The target is a Sel1 repeat family protein from Xenorhabdus.

Target sequence: MDEKTHIEILHALANSGHIGAQYELGTMYAEGKGVKQDYIKAKDWYEKAALQGDIDSQASLGFMYYNAEGIPQDYIKAKEWFEKAAAQGSAASQAFLGIMYYVLCIM

Starting nanobody, numbered sequentially along the chain: QVQLQESGGGLVQAGGSLRLSCAASGNFRSYSLMGWYRQAPGKEREFVAAIYLAVITYYADSVKGRFTISRDNAKNTVYLQMNSLKPEDTAVYYCASGSLRYWGQGTQVTVSS

Predicted starting complex, target first:
């Protein structure tokens, strides 16, 4: 299986700042596809893409903090990332924000 | 969710040409790495070519100068133009998404000597 070449290409593209490759690497690490699953690396790659405006990466970070996916739960960070994705039209992020306003307002 | 479907395989004589297509449907991202892989009987699946943003291309050494990968983002389709085919190119060719999450079912290419 020559998944190594594919993954090496993604790392080179992601290290060069390509948003799509950063998002794809984040997903591969989150799911353990072709690499050993690593939620910390997934978060780090998603952050790079999200800071460049990638909607799917912003929503993924929101979800990771909301569900504590291999990282400590952090509703403040989840809300912040969902707000960025929702501002760009993420319907899933808008739905989660609705839930979180209800829960966070109780706090 | 992405669905990938290969087409364009067949039987061809050595020195001939074939063009493979990989049609993508669903939530396909134009900002993605797309790749072609192949698996000959009794061998491990191996990398053939990849393309990012329709302009950045990669090739295995065994196919450089003979194969050309291209991408039409308006049609969500990736192509593999295979020229100067050799019997060693005989394999099932698979299209794969950038995260390797989605794979096509494969298309058979057979090169007779």
């Amino acid at each position: 299986m020559d998944e190594k070449t594919h993954i090496e290409i993604l790392h080179a593209l992601a290290n060069s700042g390509h948003i799509g490759a950063q998002y794809e690497l984040g997903t591969m690490y989150a799911e353990g596809k072709g690499v050993k699953q690593d939620y910390i690396k997934a978060k780090d790659w998603y952050e790079k893409a999200a800071l460049q405006g990638d909607i799917d990466s912003q929503a993924s970070l929101g979800f990771m903090y909301y569900n504590a996916e291999g990282i400590p739960q952090d509703y403040i960070k989840a809300k912040e990332w969902f707000e960025k994705a929702a501002a760009q039209g993420s319907a899933a992020s808008q739905a989660f924000l609705g839930i979180m306003y209800y829960v966070l307002c109780i706090m | 969710q992405v669905q990938l479907q290969e087409s364009g395989g067949g039987l061809v004589q050595a020195g001939g040409s074939l063009r493979l297509s990989c049609a993508a449907s669903g939530n396909f991202r134009s900002y993605s790495l797309m790749g072609w892989y192949r698996q000959a009987p009794g061998k491990e699946r191996e990398f053939v070519a990849a393309i990012y943003l329709a302009v950045i291309t990669y090739y295995a050494d065994s196919v450089k100068g003979r194969f050309t990968i291209s991408r039409d983002n308006a049609k969500n389709t990736v192509y593999l133009q295979m020229n100067s085919l050799k019997p060693e190119d005989t394999a099932v060719y698979y299209c794969a998404s950038g995260s390797l999450r989605y794979w096509g079912q494969g298309t058979q290419v057979t090169v007779s000597s």

All structures and binding effects here are computed rather than measured.

## Step 1: G98L/S99N/R101K

As a quick check, is G98L/S99N/R101K in the binder's CDR3 a gain, a loss or a wash?

Result: A large predicted loss. In the template (the best design so far, here the starting nanobody), G98 hydrogen-bonds through its backbone to target H6, S99 rests against target T27, and R101 forms a salt bridge with target E31. The variant cannot be placed reliably on the target. Leucine may crowd a space suited to glycine, but no single mutation can be blamed. The template stays.

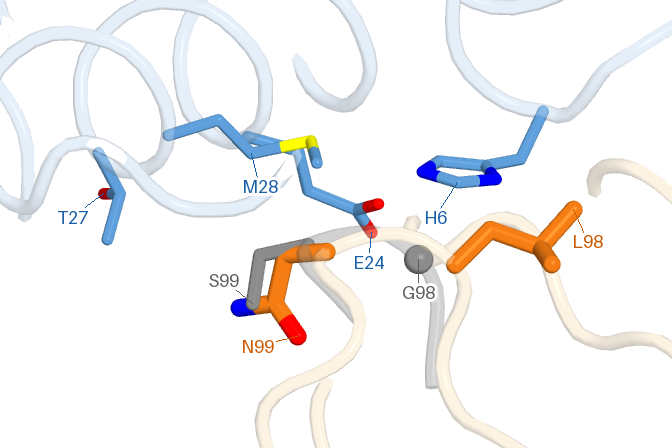
S99N and G98L near target H6, E24, T27 and M28, with old side chains gray, new ones orange and target residues blue. These views use one predicted model apiece and draw its polar contacts as dashes; the text counts only contacts that most of the models share.

## Step 2: S99T

Would S99T hurt the binder's grip on the target?

Result: No, it is predicted to improve it. In CDR3, serine lies against target T27, while threonine reaches both T27 and E24. Its extra methyl group probably fills space along this helix while keeping the hydroxyl. Binder E44 loses a hydrogen bond to the backbone of target M1, but the net effect is favorable, and S99T joins the template.

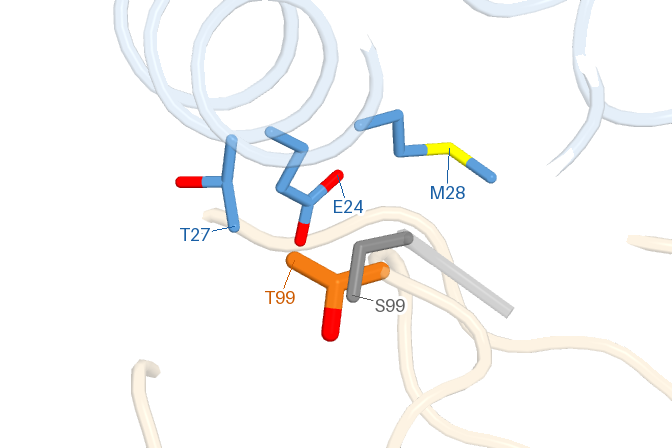
S99T with target E24, T27 and M28.

## Step 3: Y31D/V55S/R101K

By the best estimate, does Y31D/V55S/R101K strengthen, weaken or preserve binding?

Result: It strengthens predicted binding. In CDR1, Y31 only grazes target G20, whereas D31 sits against it and hydrogen-bonds to its backbone. Position 55 in CDR2 makes no lasting contact either way, and K101 in CDR3 keeps the salt bridge to target E31. Binder S32 also gains a hydrogen bond to target E24, and T99 now reaches target M28. This step alone cannot divide the credit, and all three mutations carry forward.

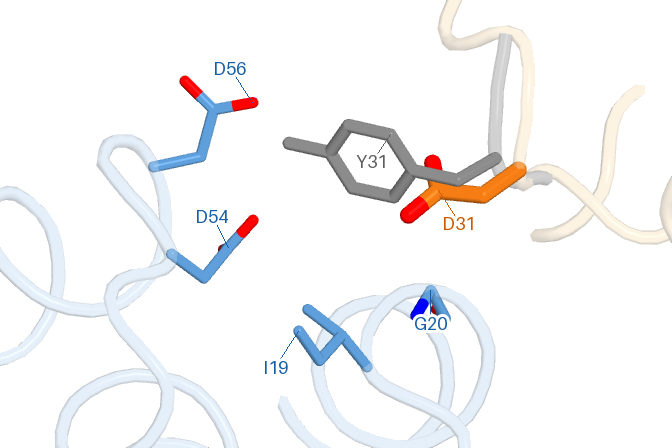
Y31D with target I19, G20, D54 and D56.

## Step 4: L33A

Would L33A be a step backward for this binder?

Result: Yes, predicted binding worsens sharply. L33 in CDR1 nestles against target H6, I9 and L10. Alanine keeps only the backbone hydrogen bond to target E24, probably leaving a hollow over this largely nonpolar patch. Binder Y52 picks up contacts with H6 and I9, but binder Y37 and S32 lose their hydrogen bonds to H6 and E24, respectively. The template keeps L33.

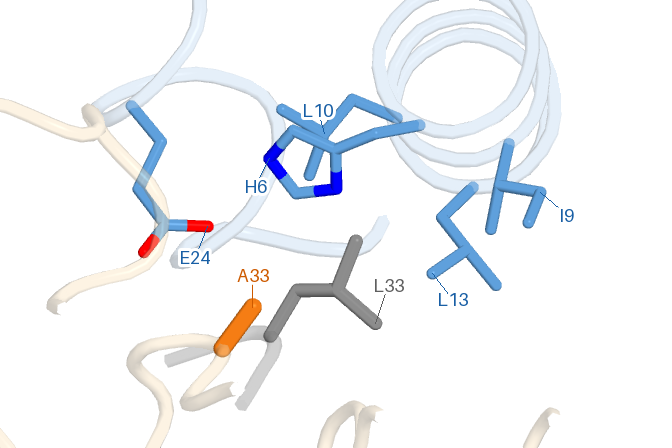
L33A with target H6, I9, L10, L13 and E24.

## Step 5: L100Y

Does L100Y come out as a gain, a loss or a wash?

Result: A heavy loss in the prediction. L100 in CDR3 fits against target E3, H6 and M28. With tyrosine, no dependable binding arrangement emerges. The larger, rigid ring may not fit where leucine does, although there are no reliable new contacts to confirm this. L100 stays.

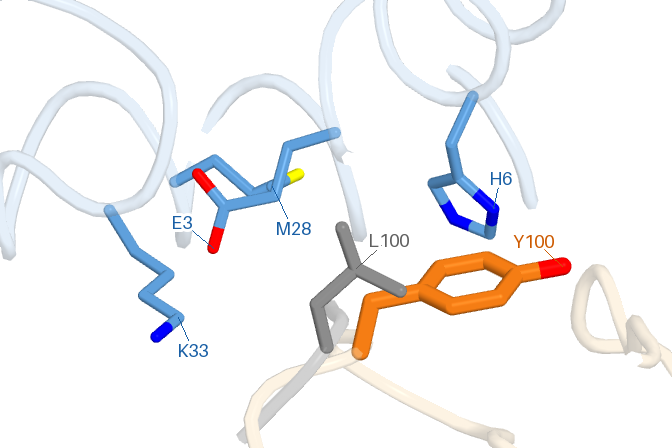
L100Y, laid onto the earlier design's pose, with target E3, H6, M28 and K33.

## Step 6: D31I/T99A/L100M

Would the D31I/T99A/L100M variant loosen the binder's hold?

Result: Yes, it is expected to weaken binding greatly. In the template, CDR1's D31 bonds to the backbone of target G20, while in CDR3 T99 meets target E24, T27 and M28 and L100 meets E3, H6 and M28. The variant's position on the target is uncertain. Isoleucine cannot make the side-chain hydrogen bond, alanine covers less surface and methionine is more flexible, so any could contribute. None is kept.

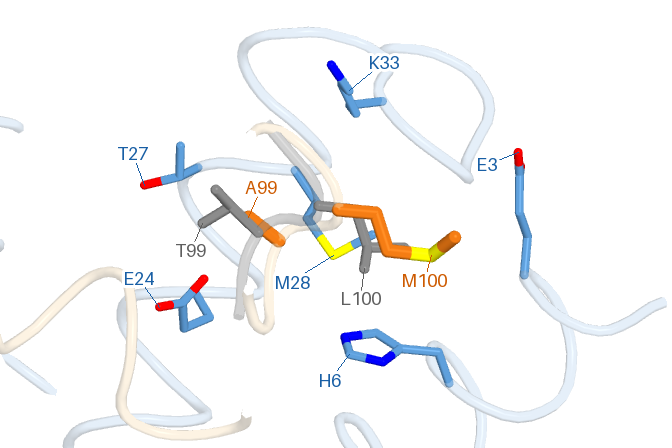
T99A and L100M with target E3, H6, E24, T27, M28 and K33.

## Step 7: D31G/L33G/S97Y

Is D31G/L33G/S97Y likely to strengthen, weaken or preserve binding?

Result: It weakens binding severely, by this estimate. The glycines remove the CDR1 side chains that meet target G20 and the H6, I9 and L10 patch. Tyrosine adds bulk in CDR3, where S97 only brushes target H6. No trustworthy complex results. Step 4 makes L33G a plausible cause, but the effects are not separated. The template is unchanged.

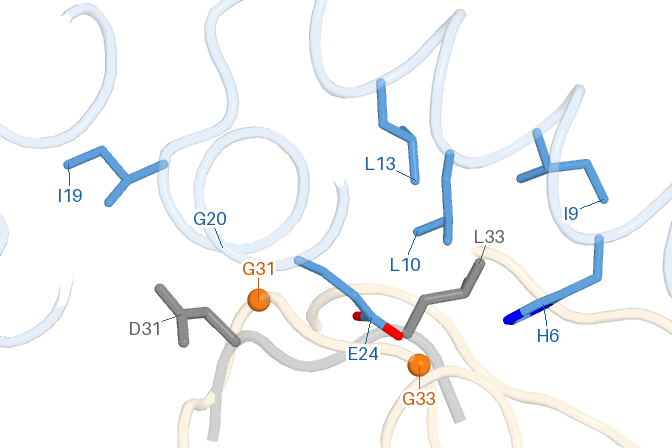
L33G and D31G with target H6, I9, L10, L13, I19, G20 and E24.

## Step 8: T99S

Would T99S set this binder back?

Result: Yes, modelled binding worsens. Threonine in CDR3 spans target E24, T27 and M28, while serine reaches only T27. Binder S32 also loses its hydrogen bond to E24, although K101 gains close contact with target E31. This mirrors step 2 and supports the inference that the methyl group fills useful space. T99 stays.

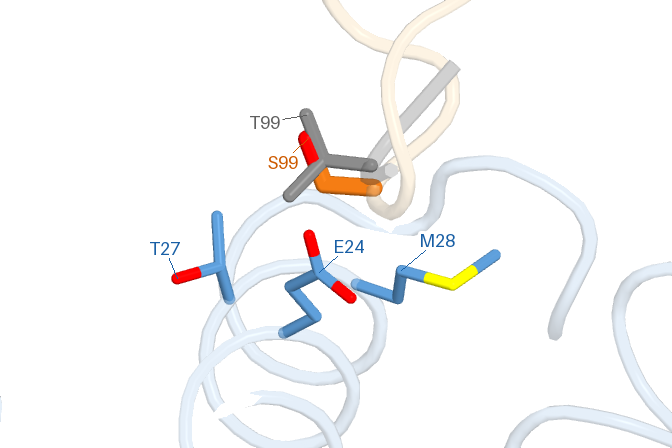
T99S with target E24, T27 and M28.

## Step 9: D31Y

Gain, loss or wash for D31Y?

Result: A predicted loss. The CDR1 aspartate sits against target G20 and bonds to its backbone, whereas tyrosine only skims G20 and E24. Binder Y58 gains contact with target L13, but the bond from binder S32 to E24 disappears. This isolated reversal suggests that Y31D contributed in step 3, probably because a short polar side chain meets the target backbone more easily. D31 stays.

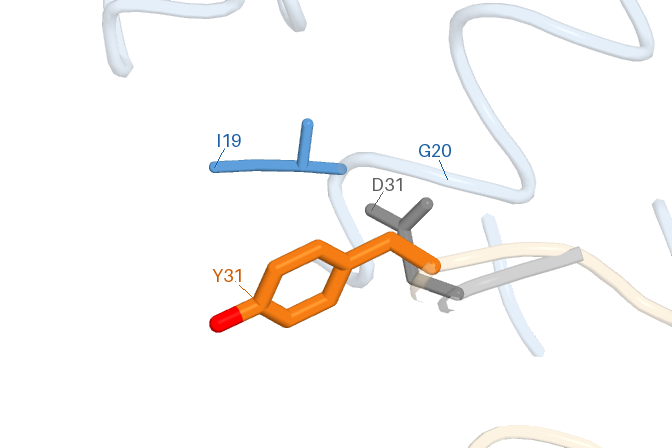
D31Y with target I19 and G20.

## Step 10: L33I

Would L33I hurt the binder's grip?

Result: Yes, the predicted grip is far weaker. Isoleucine in CDR1 keeps leucine's contacts with target H6 and L10 and the backbone bond to E24, but trades I9 for L13. Binder R45 loses its salt bridge to target D2, and Y52 its bond to the backbone of target G20. Isoleucine branches closer to the backbone and may shift how the binder sits. With step 4, this suggests that both size and shape matter. L33 stays.

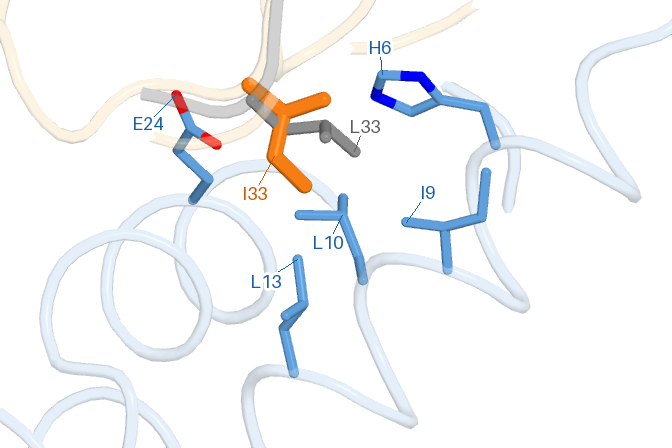
L33I with target H6, I9, L10, L13 and E24.

## Step 11: S32F

What is the best estimate for S32F: stronger, weaker or unchanged binding?

Result: Much weaker, by this estimate. S32 in CDR1 hydrogen-bonds to target E24. Phenylalanine instead leans on target Y23 and E24, while binder R29 loses contact with Y23 and R45 its salt bridge to target D2. New contacts from binder F47 to D2 and from the G98 backbone to E24 do not compensate. The ring may be displacing R29. The template keeps S32.

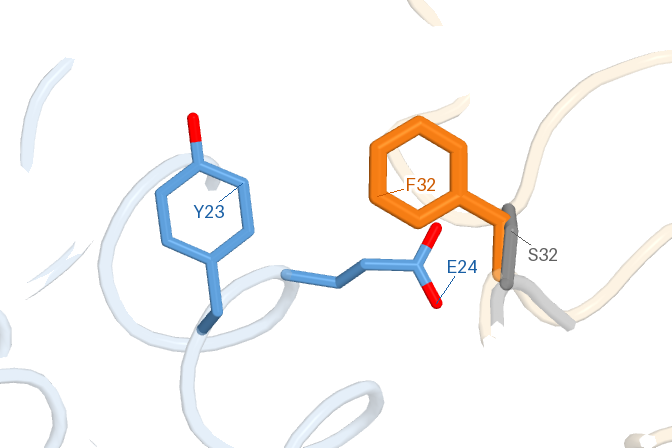
S32F with target Y23 and E24.

## Step 12: L100P

Would L100P be a step backward?

Result: Yes, a long one in the prediction. Leucine's contacts with target E3, H6 and M28 give way to an unresolved binding mode. Proline has less reach and constrains the CDR3 backbone. Since tyrosine also fares poorly, the site seems to need something close to leucine's shape. L100 stays.

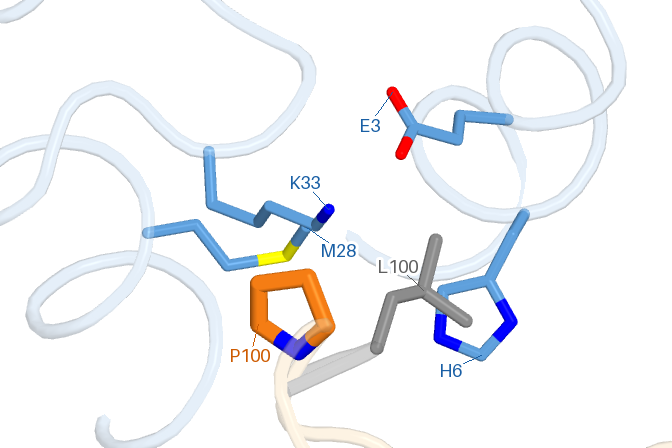
L100P, laid onto the earlier design's pose, with target E3, H6, M28 and K33.

## Step 13: R29S

On a quick check, is R29S a gain, a loss or a wash?

Result: A large computed loss. R29 in CDR1 lies along target Y23 and forms salt bridges with target D54 and D56. The serine variant has no convincing placement. Serine lacks both the reach and the positive charge to serve this acidic patch, which suggests that arginine anchors the binder here. R29 stays.

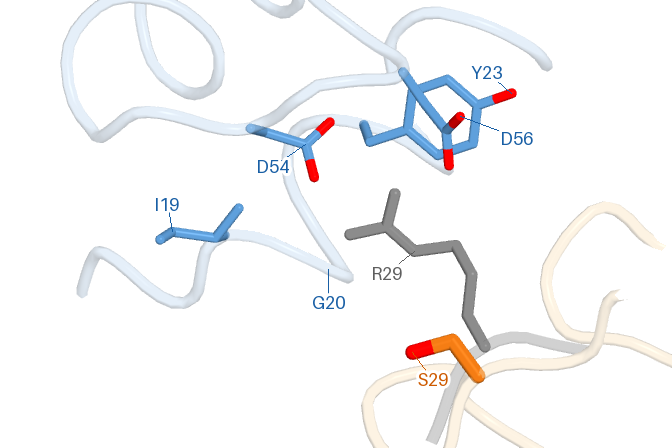
R29S with target I19, G20, Y23, D54 and D56.

## Step 14: D31V/S32Y/L33T

Would D31V/S32Y/L33T weaken the binder's hold on the target?

Result: Yes, predicted binding falls steeply. These CDR1 positions normally supply hydrogen bonds to target G20 and E24 and cover target H6, I9 and L10. The variant's contacts cannot be established. A ring at 32 and an early-branching side chain at 33 echo steps 11 and 10, but the blame cannot be apportioned. The template stands.

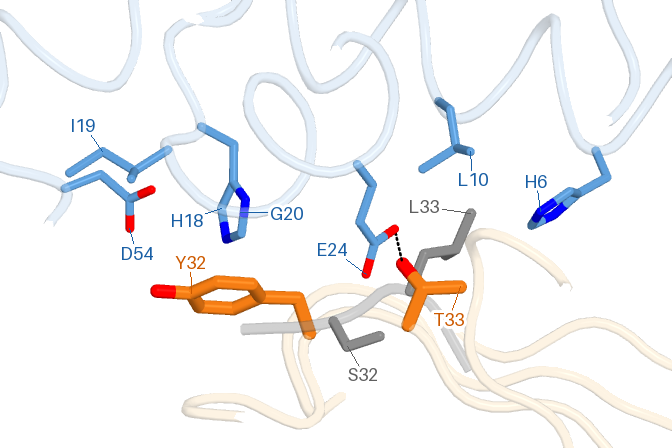
L33T and S32Y with target H6, L10, H18, I19, G20, E24 and D54.

## Step 15: Y52L

Should Y52L strengthen, weaken or preserve binding?

Result: It weakens binding markedly, by this estimate. Y52 in CDR2 covers target L13, H18 and G20 and hydrogen-bonds to the G20 backbone. Leucine retains only L13 and H18. Binder L33 and Y58 gain contact with L13, while I56 loses it. Nonpolar bulk alone seems insufficient without tyrosine's reach and hydroxyl. Y52 stays.

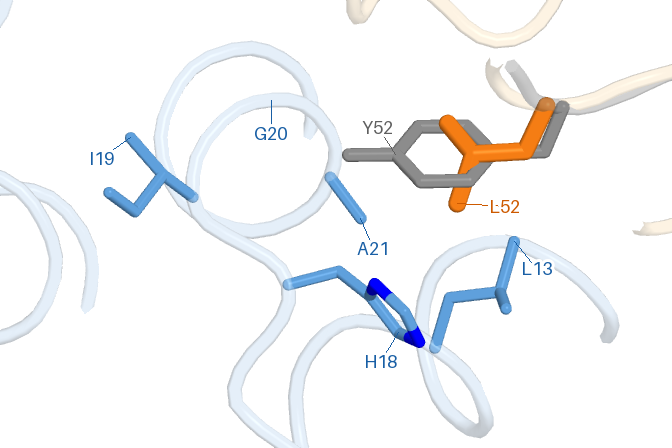
Y52L with target L13, H18, I19, G20 and A21.

## Step 16: Y52G

Would Y52G move this binder backward?

Result: Yes, expected binding is far worse. Glycine keeps none of the CDR2 tyrosine's contacts with target L13, H18 and G20. Binder I56 again loses L13, and R45 loses its salt bridge to target D2. As with leucine, the tyrosine side chain appears important both directly and in supporting its neighbor. The template keeps Y52.

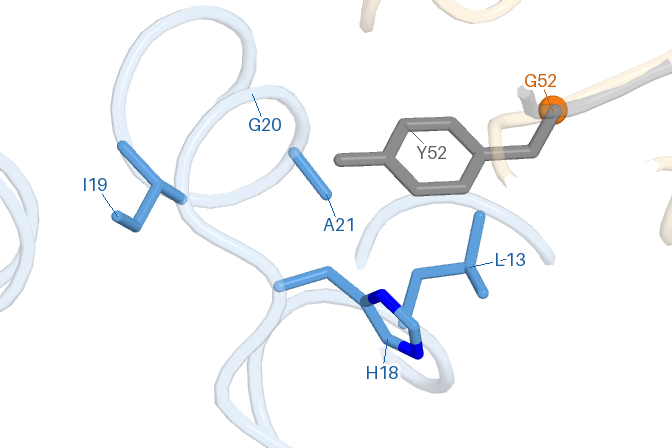
Y52G with target L13, H18, I19, G20 and A21.

## Step 17: L53G

Is L53G a gain, a loss or a wash?

Result: A predicted gain. Neither leucine nor glycine at this CDR2 position makes sustained contact with the target. Neighboring Y52, however, now meets target A21 and hydrogen-bonds to its backbone, and binder R45 gains contact with target M1. Binder S32 loses its bond to target E24, and Y37 and R45 lose packing against target D2. Glycine may let the loop seat Y52 better, though the contacts do not establish this. L53G joins the template.

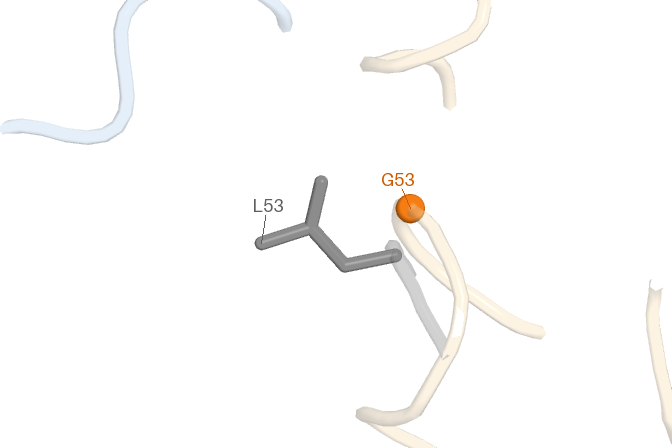
L53G, with no target residue close enough to be drawn.

## What the target wants

The best design carries Y31D/L53G/V55S/S99T/R101K. It is predicted to bind far better than the starting nanobody, and its interface is modelled with confidence.

Final sequence: QVQLQESGGGLVQAGGSLRLSCAASGNFRSDSLMGWYRQAPGKEREFVAAIYGASITYYADSVKGRFTISRDNAKNTVYLQMNSLKPEDTAVYYCASGTLKYWGQGTQVTVSS

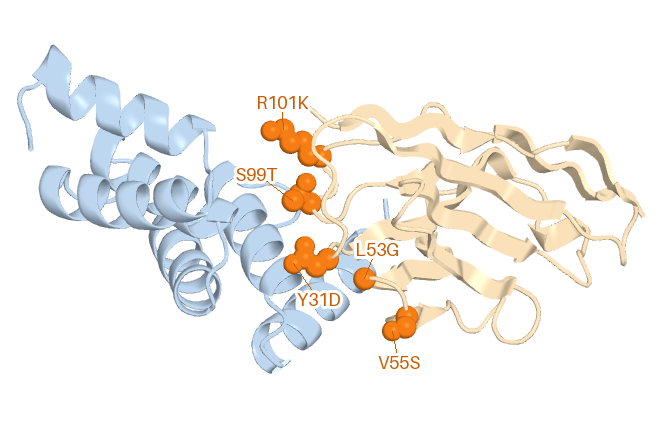
The whole final complex, with the target pale blue, the binder pale orange and side chains that differ from the start as orange spheres.

The predictions favor four main anchors on the binder. R29 supplies a long, positive side chain for target Y23, D54 and D56. L33 fits the H6, I9 and L10 patch, and L100 fits against E3, H6 and M28, with leucine preferred over the alternatives tried. Y52 offers a ring and hydroxyl to target L13, H18, G20 and A21.

Around these, they favor threonine at 99 against target E24, T27 and M28, glycine at 53, and small polar residues at 31 and 32. D31 still meets target G20 in the final model, though without its earlier hydrogen bond and close to the like charge of target D54. Lysine or arginine at 101 pairs with target E31. Binder Y37, E44, R45, F47, I56, Y58, G98 and W103 add contacts along the target's N-terminal stretch, but none is tested alone.

The predictions argue against shrinking the anchors, placing aromatic rings at 31, 32 or 100, introducing proline at 100, or treating isoleucine as equivalent to leucine at 33.